User: A binder must pay for stripping water from a protein surface that mixes greasy, polar and charged groups. How does a 67-residue minibinder manage that on the Staphylococcus ImmA/IrrE family metallo-endopeptidase?

Target: MGGFFIKIESLVNNIFEELHTNNIEKSIDAICEYYNIIVFYNEDTSGYFIRKGFDVISIKKDSANKMWNDFIHEFAHVMMHETNQMFMNELFNEKQENEAEKFSFLFQYPQKEIEANELFTEDKLVSYFHCSYKEARKRLTMLYNHFITAEMSEL

Starting binder: NRKMTEDEAGKFFVKMKKRKKEAEENGEEEEELSEEEKEDERGFDQYIDDAAEAMLLKKVSSLDDSQ

Predicted complex (target, then binder):
């Protein structure tokens, strides 16, 4: 049952728990230092690659919010490799980019933060995260489906 | 022994990413790197090596905390 969707949400939740437990600031530089990710900034574009066994993220210089969103997208590639036991370098493909987009969406609207602030309506999500109503509806649907699947682990 | 700056490393990365993307879109005709591009690649590799070393040295120096 669980499926691909549930695995990604669990991964995101575990990352936030790990960062919290270790008092790691939710910033690009702090997260990269914690996970041994080389990060550098440039004027042109953001991206991810592996070199000499190190994960490397390049971030286009922009507003703090844009750089954070770009970072989350590339960071998804780093974390999804570990979850899929990818010890060899693999070329990214359309499926992996779709997985990274899903990871990024969940990371932007974290379950723990939604629960802690009781953001269980579209209006509350839009007001809190400044997202669109379409995104808020999508996030709530994913959250509801997550709870349904989690009922199996209640025992 | 020219050291590549952070901006130069970023530009090299972007250039290589675009070459790879274009090759994928239009077939697979990836041209061999020019001699100048090979020199830039070596500089980029050294930049990554230096960054990795700095990160690892920072981790080693922090192992001495009392927990």
């Amino acid at each position: 049952m669980g499926g691909f969707f549930i695995k990604i949400e669990s991964l995101v939740n575990n990352i936030f728990e790990e960062l919290h437990t270790n008092n790691i600031e939710k910033s690009i530089d702090a997260i990269c230092e914690y996970y041994n990710i080389i990060v550098f900034y440039n004027e042109d574009t953001s991206g991810y690659f592996i070199r000499k066994g190190f994960d490397v993220i390049s971030i286009k210089k922009d507003s703090a919010n844009k750089m954070w969103n770009d970072f989350i997208h590339e960071f998804a590639h780093v974390m999804m490799h570990e979850t899929n036991q990818m010890f060899m370098n693999e070329l990214f493909n359309e499926k992996q980019e779709n997985e990274a987009e899903k990871f990024s969406f969940l990371f932007q609207y974290p379950q723990k933060e939604i629960e802690a602030n009781e953001l269980f309506t579209e209006d509350k999500l839009v007001s809190y995260f400044h997202c669109s109503y379409k995104e808020a509806r999508k996030r709530l649907t994913m959250l509801y489906n997550h709870f349904i699947t989690a009922e199996m682990s209640e025992l | 022994n020219r050291k590549m700056t952070e901006d130069e490393a970023g530009k090299f990365f972007v250039k290589m990413k675009k070459r790879k993307k274009e090759a994928e879109e239009n077939g697979e005709e990836e041209e061999e790197l020019s001699e100048e591009e090979k020199e830039d690649e070596r500089g980029f590799d050294q930049y990554i090596d230096d960054a990795a070393e700095a990160m690892l040295l920072k981790k080693v120096s922090s192992l001495d905390d009392s927990q």

Reply: It needs complementary shape and partners for buried polar groups. All structures and binding effects here are computed, not measured. The starting binder has no reliable docking position, so its contacts are unknown. Each variant is compared with the best design so far, and mutations are always in the binder.

User: Can A to Y at position 51, in the second helix, be regarded as beneficial?

Reply: No, it is predicted to be inconsequential and is not kept. Y51 touches target I38 and hydrogen-bonds to the V39 backbone, without evident gain.

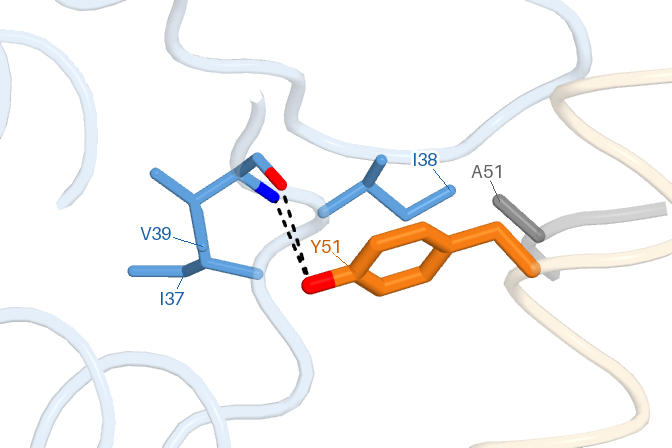
A to Y at position 51 near target I37, I38 and V39, with the old side chain gray, the new orange and the target blue. Each close-up shows one of several predicted models, with close polar atoms joined by dashes; the text counts only contacts that most of the models share.

User: Is combining F to Y at 13 (first helix) with I to W at 48, K to N at 58 and K to H at 59 (second helix) harmful or helpful?

Reply: Harmful, by prediction. No dependable placement emerges to explain why.

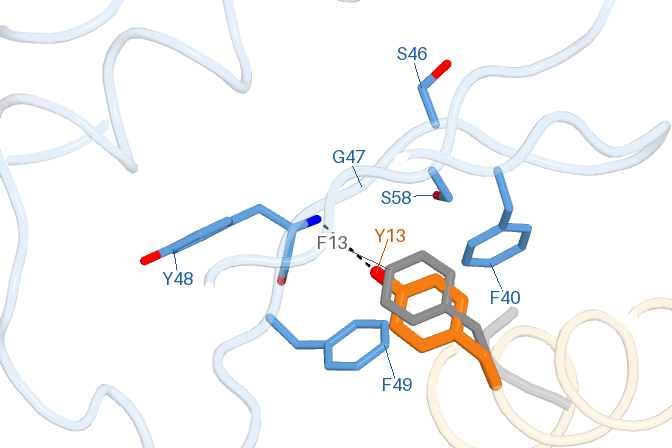
F to Y at 13 near target F40, F49 and S58.

User: Will the target be bound less tightly after K to D at 58 alone?

Reply: No, about equally tightly in the model, so K58 stays. D58 lies near target E33, where like charges should repel.

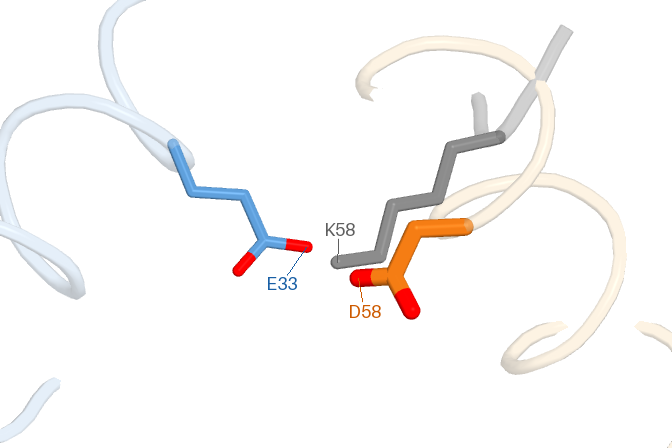
K to D at 58 beside target E33.

User: Tell me if G to Y at 10, F to L at 13, A to N at 51 and K to W at 59 together compromise binding.

Reply: Yes, predicted binding is compromised. Docking remains uncertain, and no single mutation can be blamed.

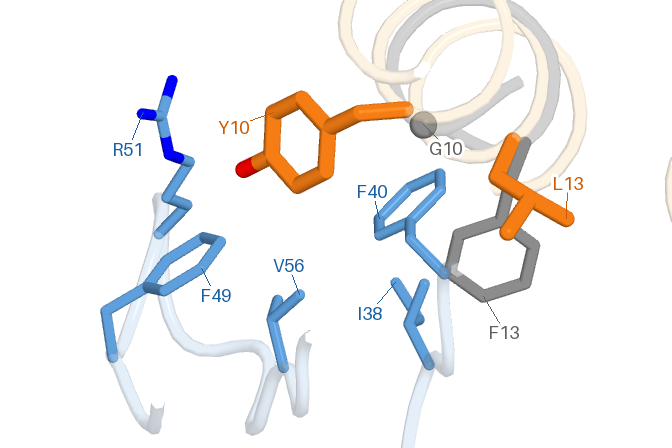
F to L at 13 and G to Y at 10 near target F40 and F49, with the old binder overlaid on the new pose.

User: Characterise the effect of E to F at 6, D to Y at 45, D to N at 49 and A to K at 52.

Reply: Unfavourable: computed binding suffers. Three acids disappear, but without a credible complex the cause is unclear.

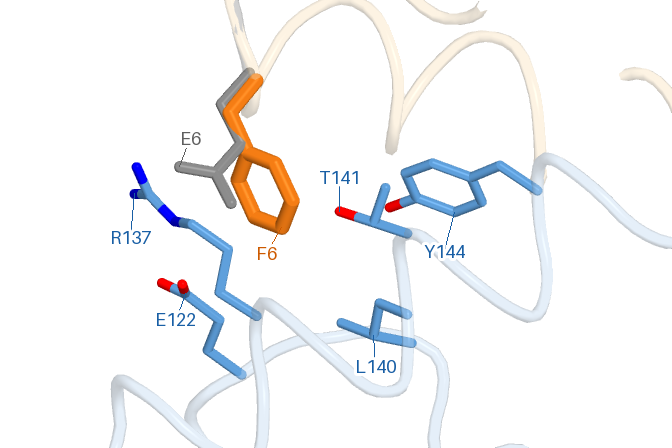
E to F at 6 near target R137, L140 and Y144, with the old binder overlaid on the new pose.

User: Is D to Q at 45 with I to F at 48 likely to strengthen binding?

Reply: No, it is predicted to weaken it, and the binder still finds no settled position.

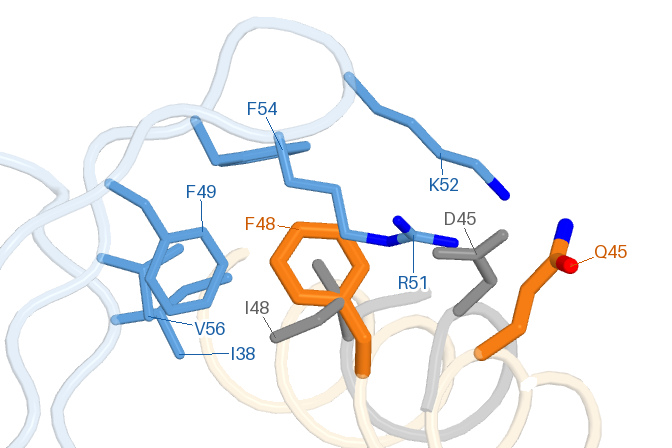
I to F at 48 and D to Q at 45 near target F49, R51 and K52.

User: Are D to H at 7, F to Y at 44, D to M at 49 and A to D at 51 jointly beneficial?

Reply: No, the prediction is detrimental, with no trustworthy contacts to interpret.

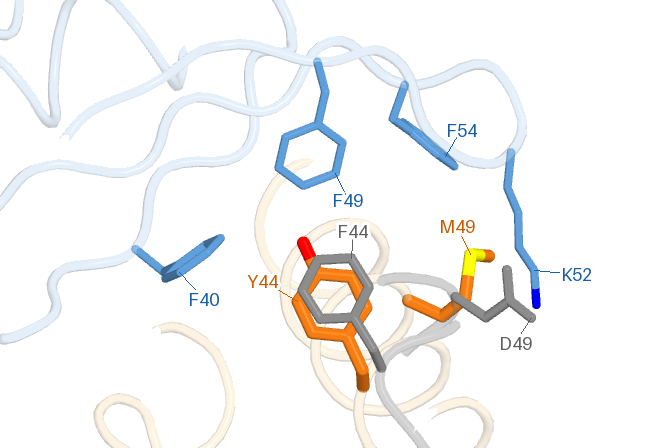
F to Y at 44 and D to M at 49 near target F40, F49 and K52.

User: Does G to E at 10 with A to K at 52 harm or help?

Reply: It harms modelled binding. Two small helical residues become long and charged, but the placement is too uncertain to show whether crowding matters.

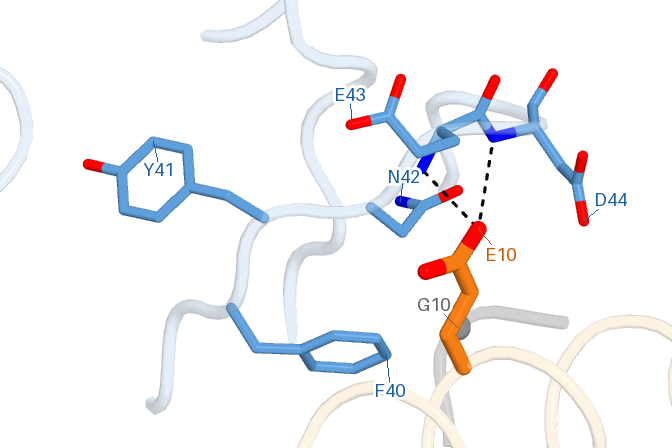
G to E at 10 near target F40, N42 and E43.

User: Is binding looser after L to E at 33 and S to D at 34 in the loop, plus D to E at 49 and S to A at 62?

Reply: No, it is predicted to be about as tight, and docking is still unresolved. The starting binder remains the best design so far.

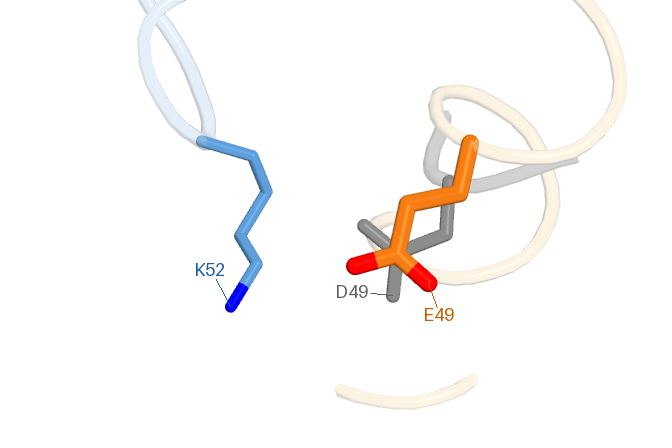
D to E at 49 beside target K52.

User: Tell me whether I to E at 48 with D to Y at 49 compromises binding.

Reply: Yes, it does in the prediction. This reverses the order of a greasy and an acidic residue, though no reliable structure shows the consequence.

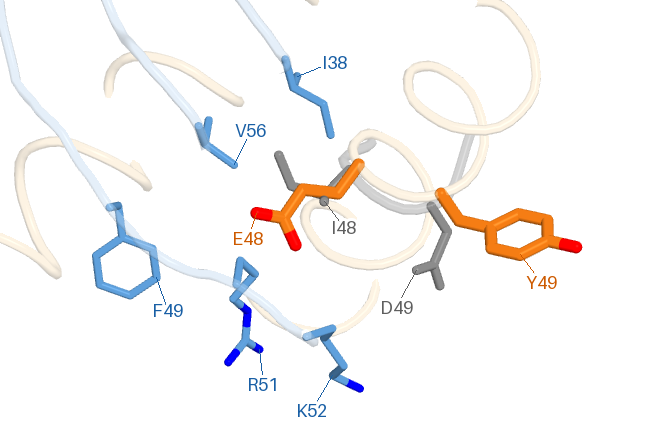
I to E at 48 and D to Y at 49 near target F49, R51 and K52.

User: How would you characterise K to R at both 20 and 58, one in each helix?

Reply: Favourable: predicted binding improves, and both are carried forward. The binder now has a defined position, with R58 forming a salt bridge to target E33 and R20 making no consistent contact. Arginine's broad, hydrogen-bonding tip may suit that acid, but neither mutation is tested alone.

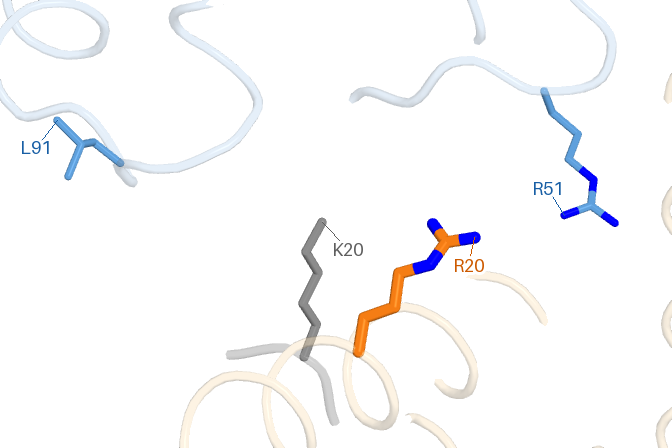
K to R at 20, with target R51 and L91.

User: Binder D7 now pairs with target K61 near the like-charged E43. F13 touches T45, G47, F49 and S58, F44 touches F49, and D45 pairs with R51 and meets K52. Is D to W at 7, F to Y at 13 and 44, and D to K at 45 likely to strengthen binding?

Reply: No, predicted binding is far weaker, and the defined docking is lost. Removing two salt bridges, putting lysine near positive charges and burying hydroxyls could each contribute.

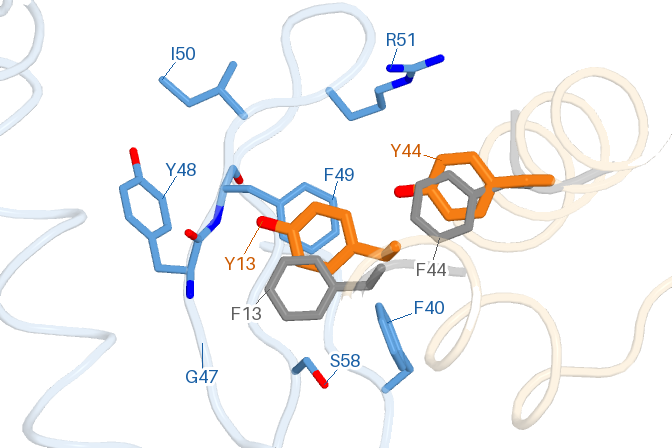
F to Y at 13 and 44 near target F40, F49 and R51, with the variant overlaid on the earlier pose.

User: Can F to W at 13 alone, against those same four target residues, be regarded as beneficial?

Reply: Yes, it is predicted to be greatly beneficial and is kept. W13 retains those neighbours, adds target F40, N42, S46 and M88, and hydrogen-bonds to the M88 backbone. The larger ring probably fills the space between strands and loop, while offering an NH that phenylalanine lacks.

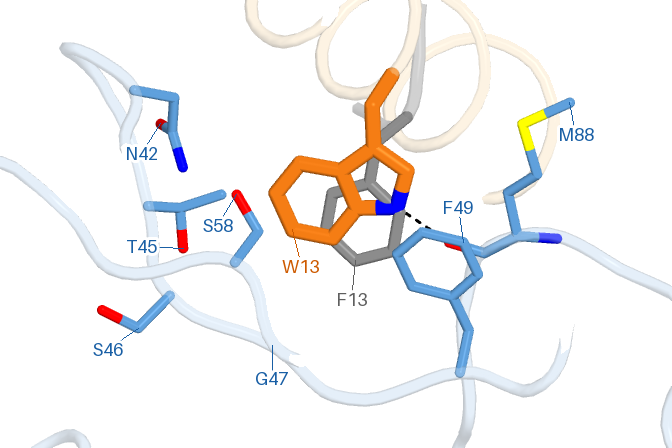
F to W at 13 among target T45, F49, S58 and M88.

User: Binder E6 touches target F40 and hydrogen-bonds to the Y41 backbone. Is E to F at 6, with W to L at that well-surrounded position 13, harmful or helpful?

Reply: Very harmful, by prediction, so it is dropped. F6 meets target Y41, N42 and K61, while L13 reaches only F40, F49 and M88. Both backbone hydrogen bonds vanish. Leucine probably underfills the space, though position 6 may share the blame.

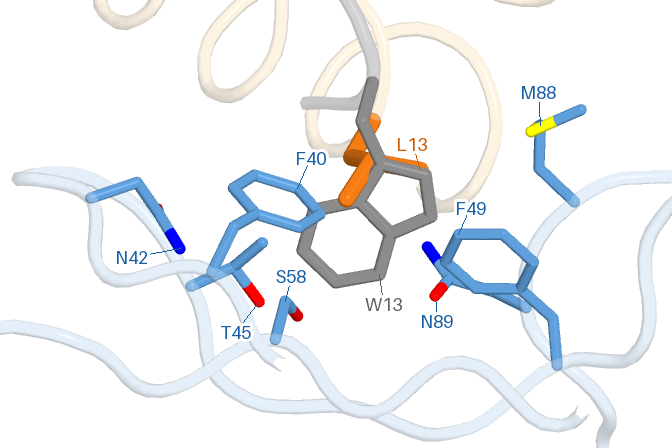
W to L at 13 among target F40, F49 and M88.

User: Binder loop residue E30 grazes target F87, D45 pairs with R51 and touches K52, and G43 and V60 have no lasting contacts. Will binding loosen after E to I at 30, G to K at 43, D to H at 45 and V to N at 60?

Reply: No, it is predicted to tighten, and all four are kept. I30 rests against target F87 and H45 against R51, while K43 and N60 stay clear. Binder I48 gains target F40, F49 and R51. Better nonpolar contact may outweigh the salt bridges that binder D45 and E41 lose with R51, but no mutation earns individual credit.

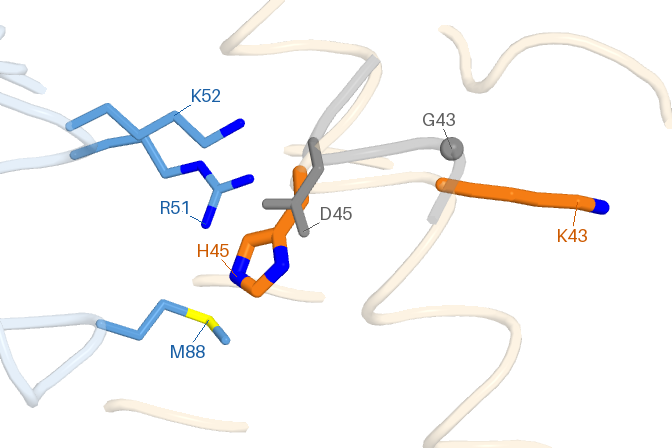
D to H at 45 and G to K at 43, with target R51, K52 and M88.

User: Binder K17 touches target T45 and N89, and R20 touches F87 and L91; they hydrogen-bond to the S46 and N89 backbones respectively. D40 has no steady partner, and H45 meets R51. Tell me if K to H at 17, R to K at 20, D to Q at 40 and H to D at 45 compromise binding.

Reply: Yes, computed binding suffers, so the variant is set aside. H17 only brushes target T45, and K20 and Q40 hold no contact. D45 regains its salt bridge, but binder I48 loses target F40, F49 and R51. The restored charge pairing apparently cannot offset the lost packing and hydrogen bonds.

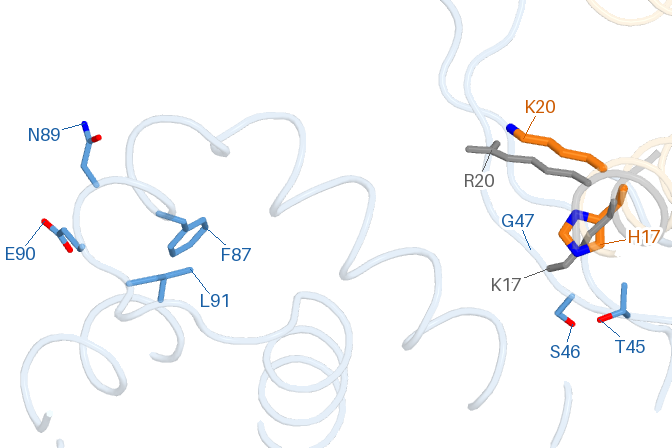
K to H at 17 and R to K at 20 near target T45, S46, F87 and N89.

User: Binder D49 forms salt bridges with target R51 and K52. Characterise the effect of D to L at 49.

Reply: Strongly unfavourable in the prediction, so D49 stays. Leucine touches target K52 but makes neither bridge, suggesting that this positive patch needs a countercharge.

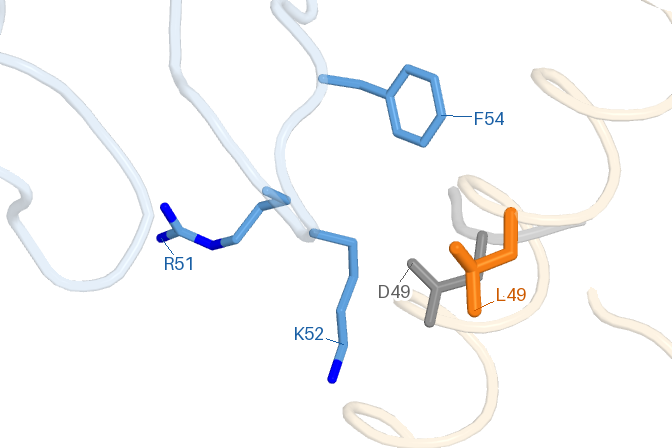
D to L at 49 near target R51, K52 and F54.

User: Binder F44 nestles against target F40, F49 and M88, and L56 against F54. Is F to Y at 44 with L to Y at 56 likely to strengthen binding?

Reply: No, it is predicted to weaken it greatly. Y44 only skims target F40 and F49, and Y56 has no stable contact. The hydroxyl or added bulk may fit these greasy surfaces poorly, though the two effects cannot be separated.

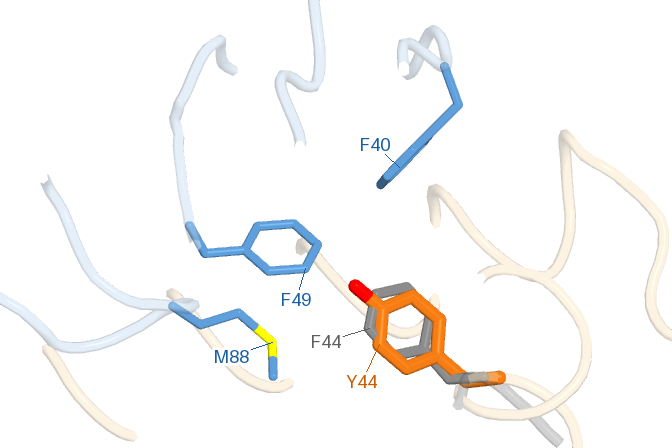
F to Y at 44 near target F40, F49 and M88.

User: Which design is best overall?

Reply: The one carrying W13, R20, I30, K43, H45, R58 and N60. Its predicted binding is far better than the start's, with a confidently modelled interface.

Final binder: NRKMTEDEAGKFWVKMKKRRKEAEENGEEIEELSEEEKEDERKFHQYIDDAAEAMLLRKNSSLDDSQ

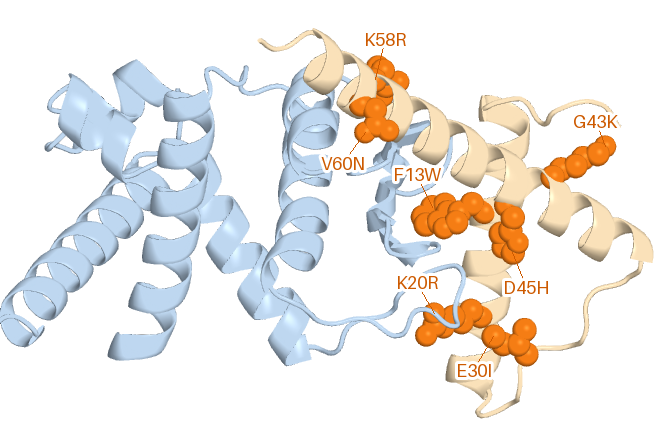
The final complex, with the target pale blue, the binder pale orange and side chains differing from the start as orange spheres.

User: What does this target want from a binder?

Reply: The predictions favor a nonpolar centre on target F40, F49 and M88, covered by binder W13, F44 and I48, with polar partners around it. The clearest evidence, from single mutations, supports tryptophan at 13 and aspartate at 49, facing target R51 and K52.

With less certainty, they favor long basic side chains at binder 17 and 20 to reach loop backbones, E6 at the target Y41 backbone, and R58 opposite target E33. Aliphatic I30 and L56 suit target F87 and F54.

They argue against replacing D49 with a greasy residue and, on evidence from combined mutations only, against shrinking position 13 or putting tyrosine at 44 or 56.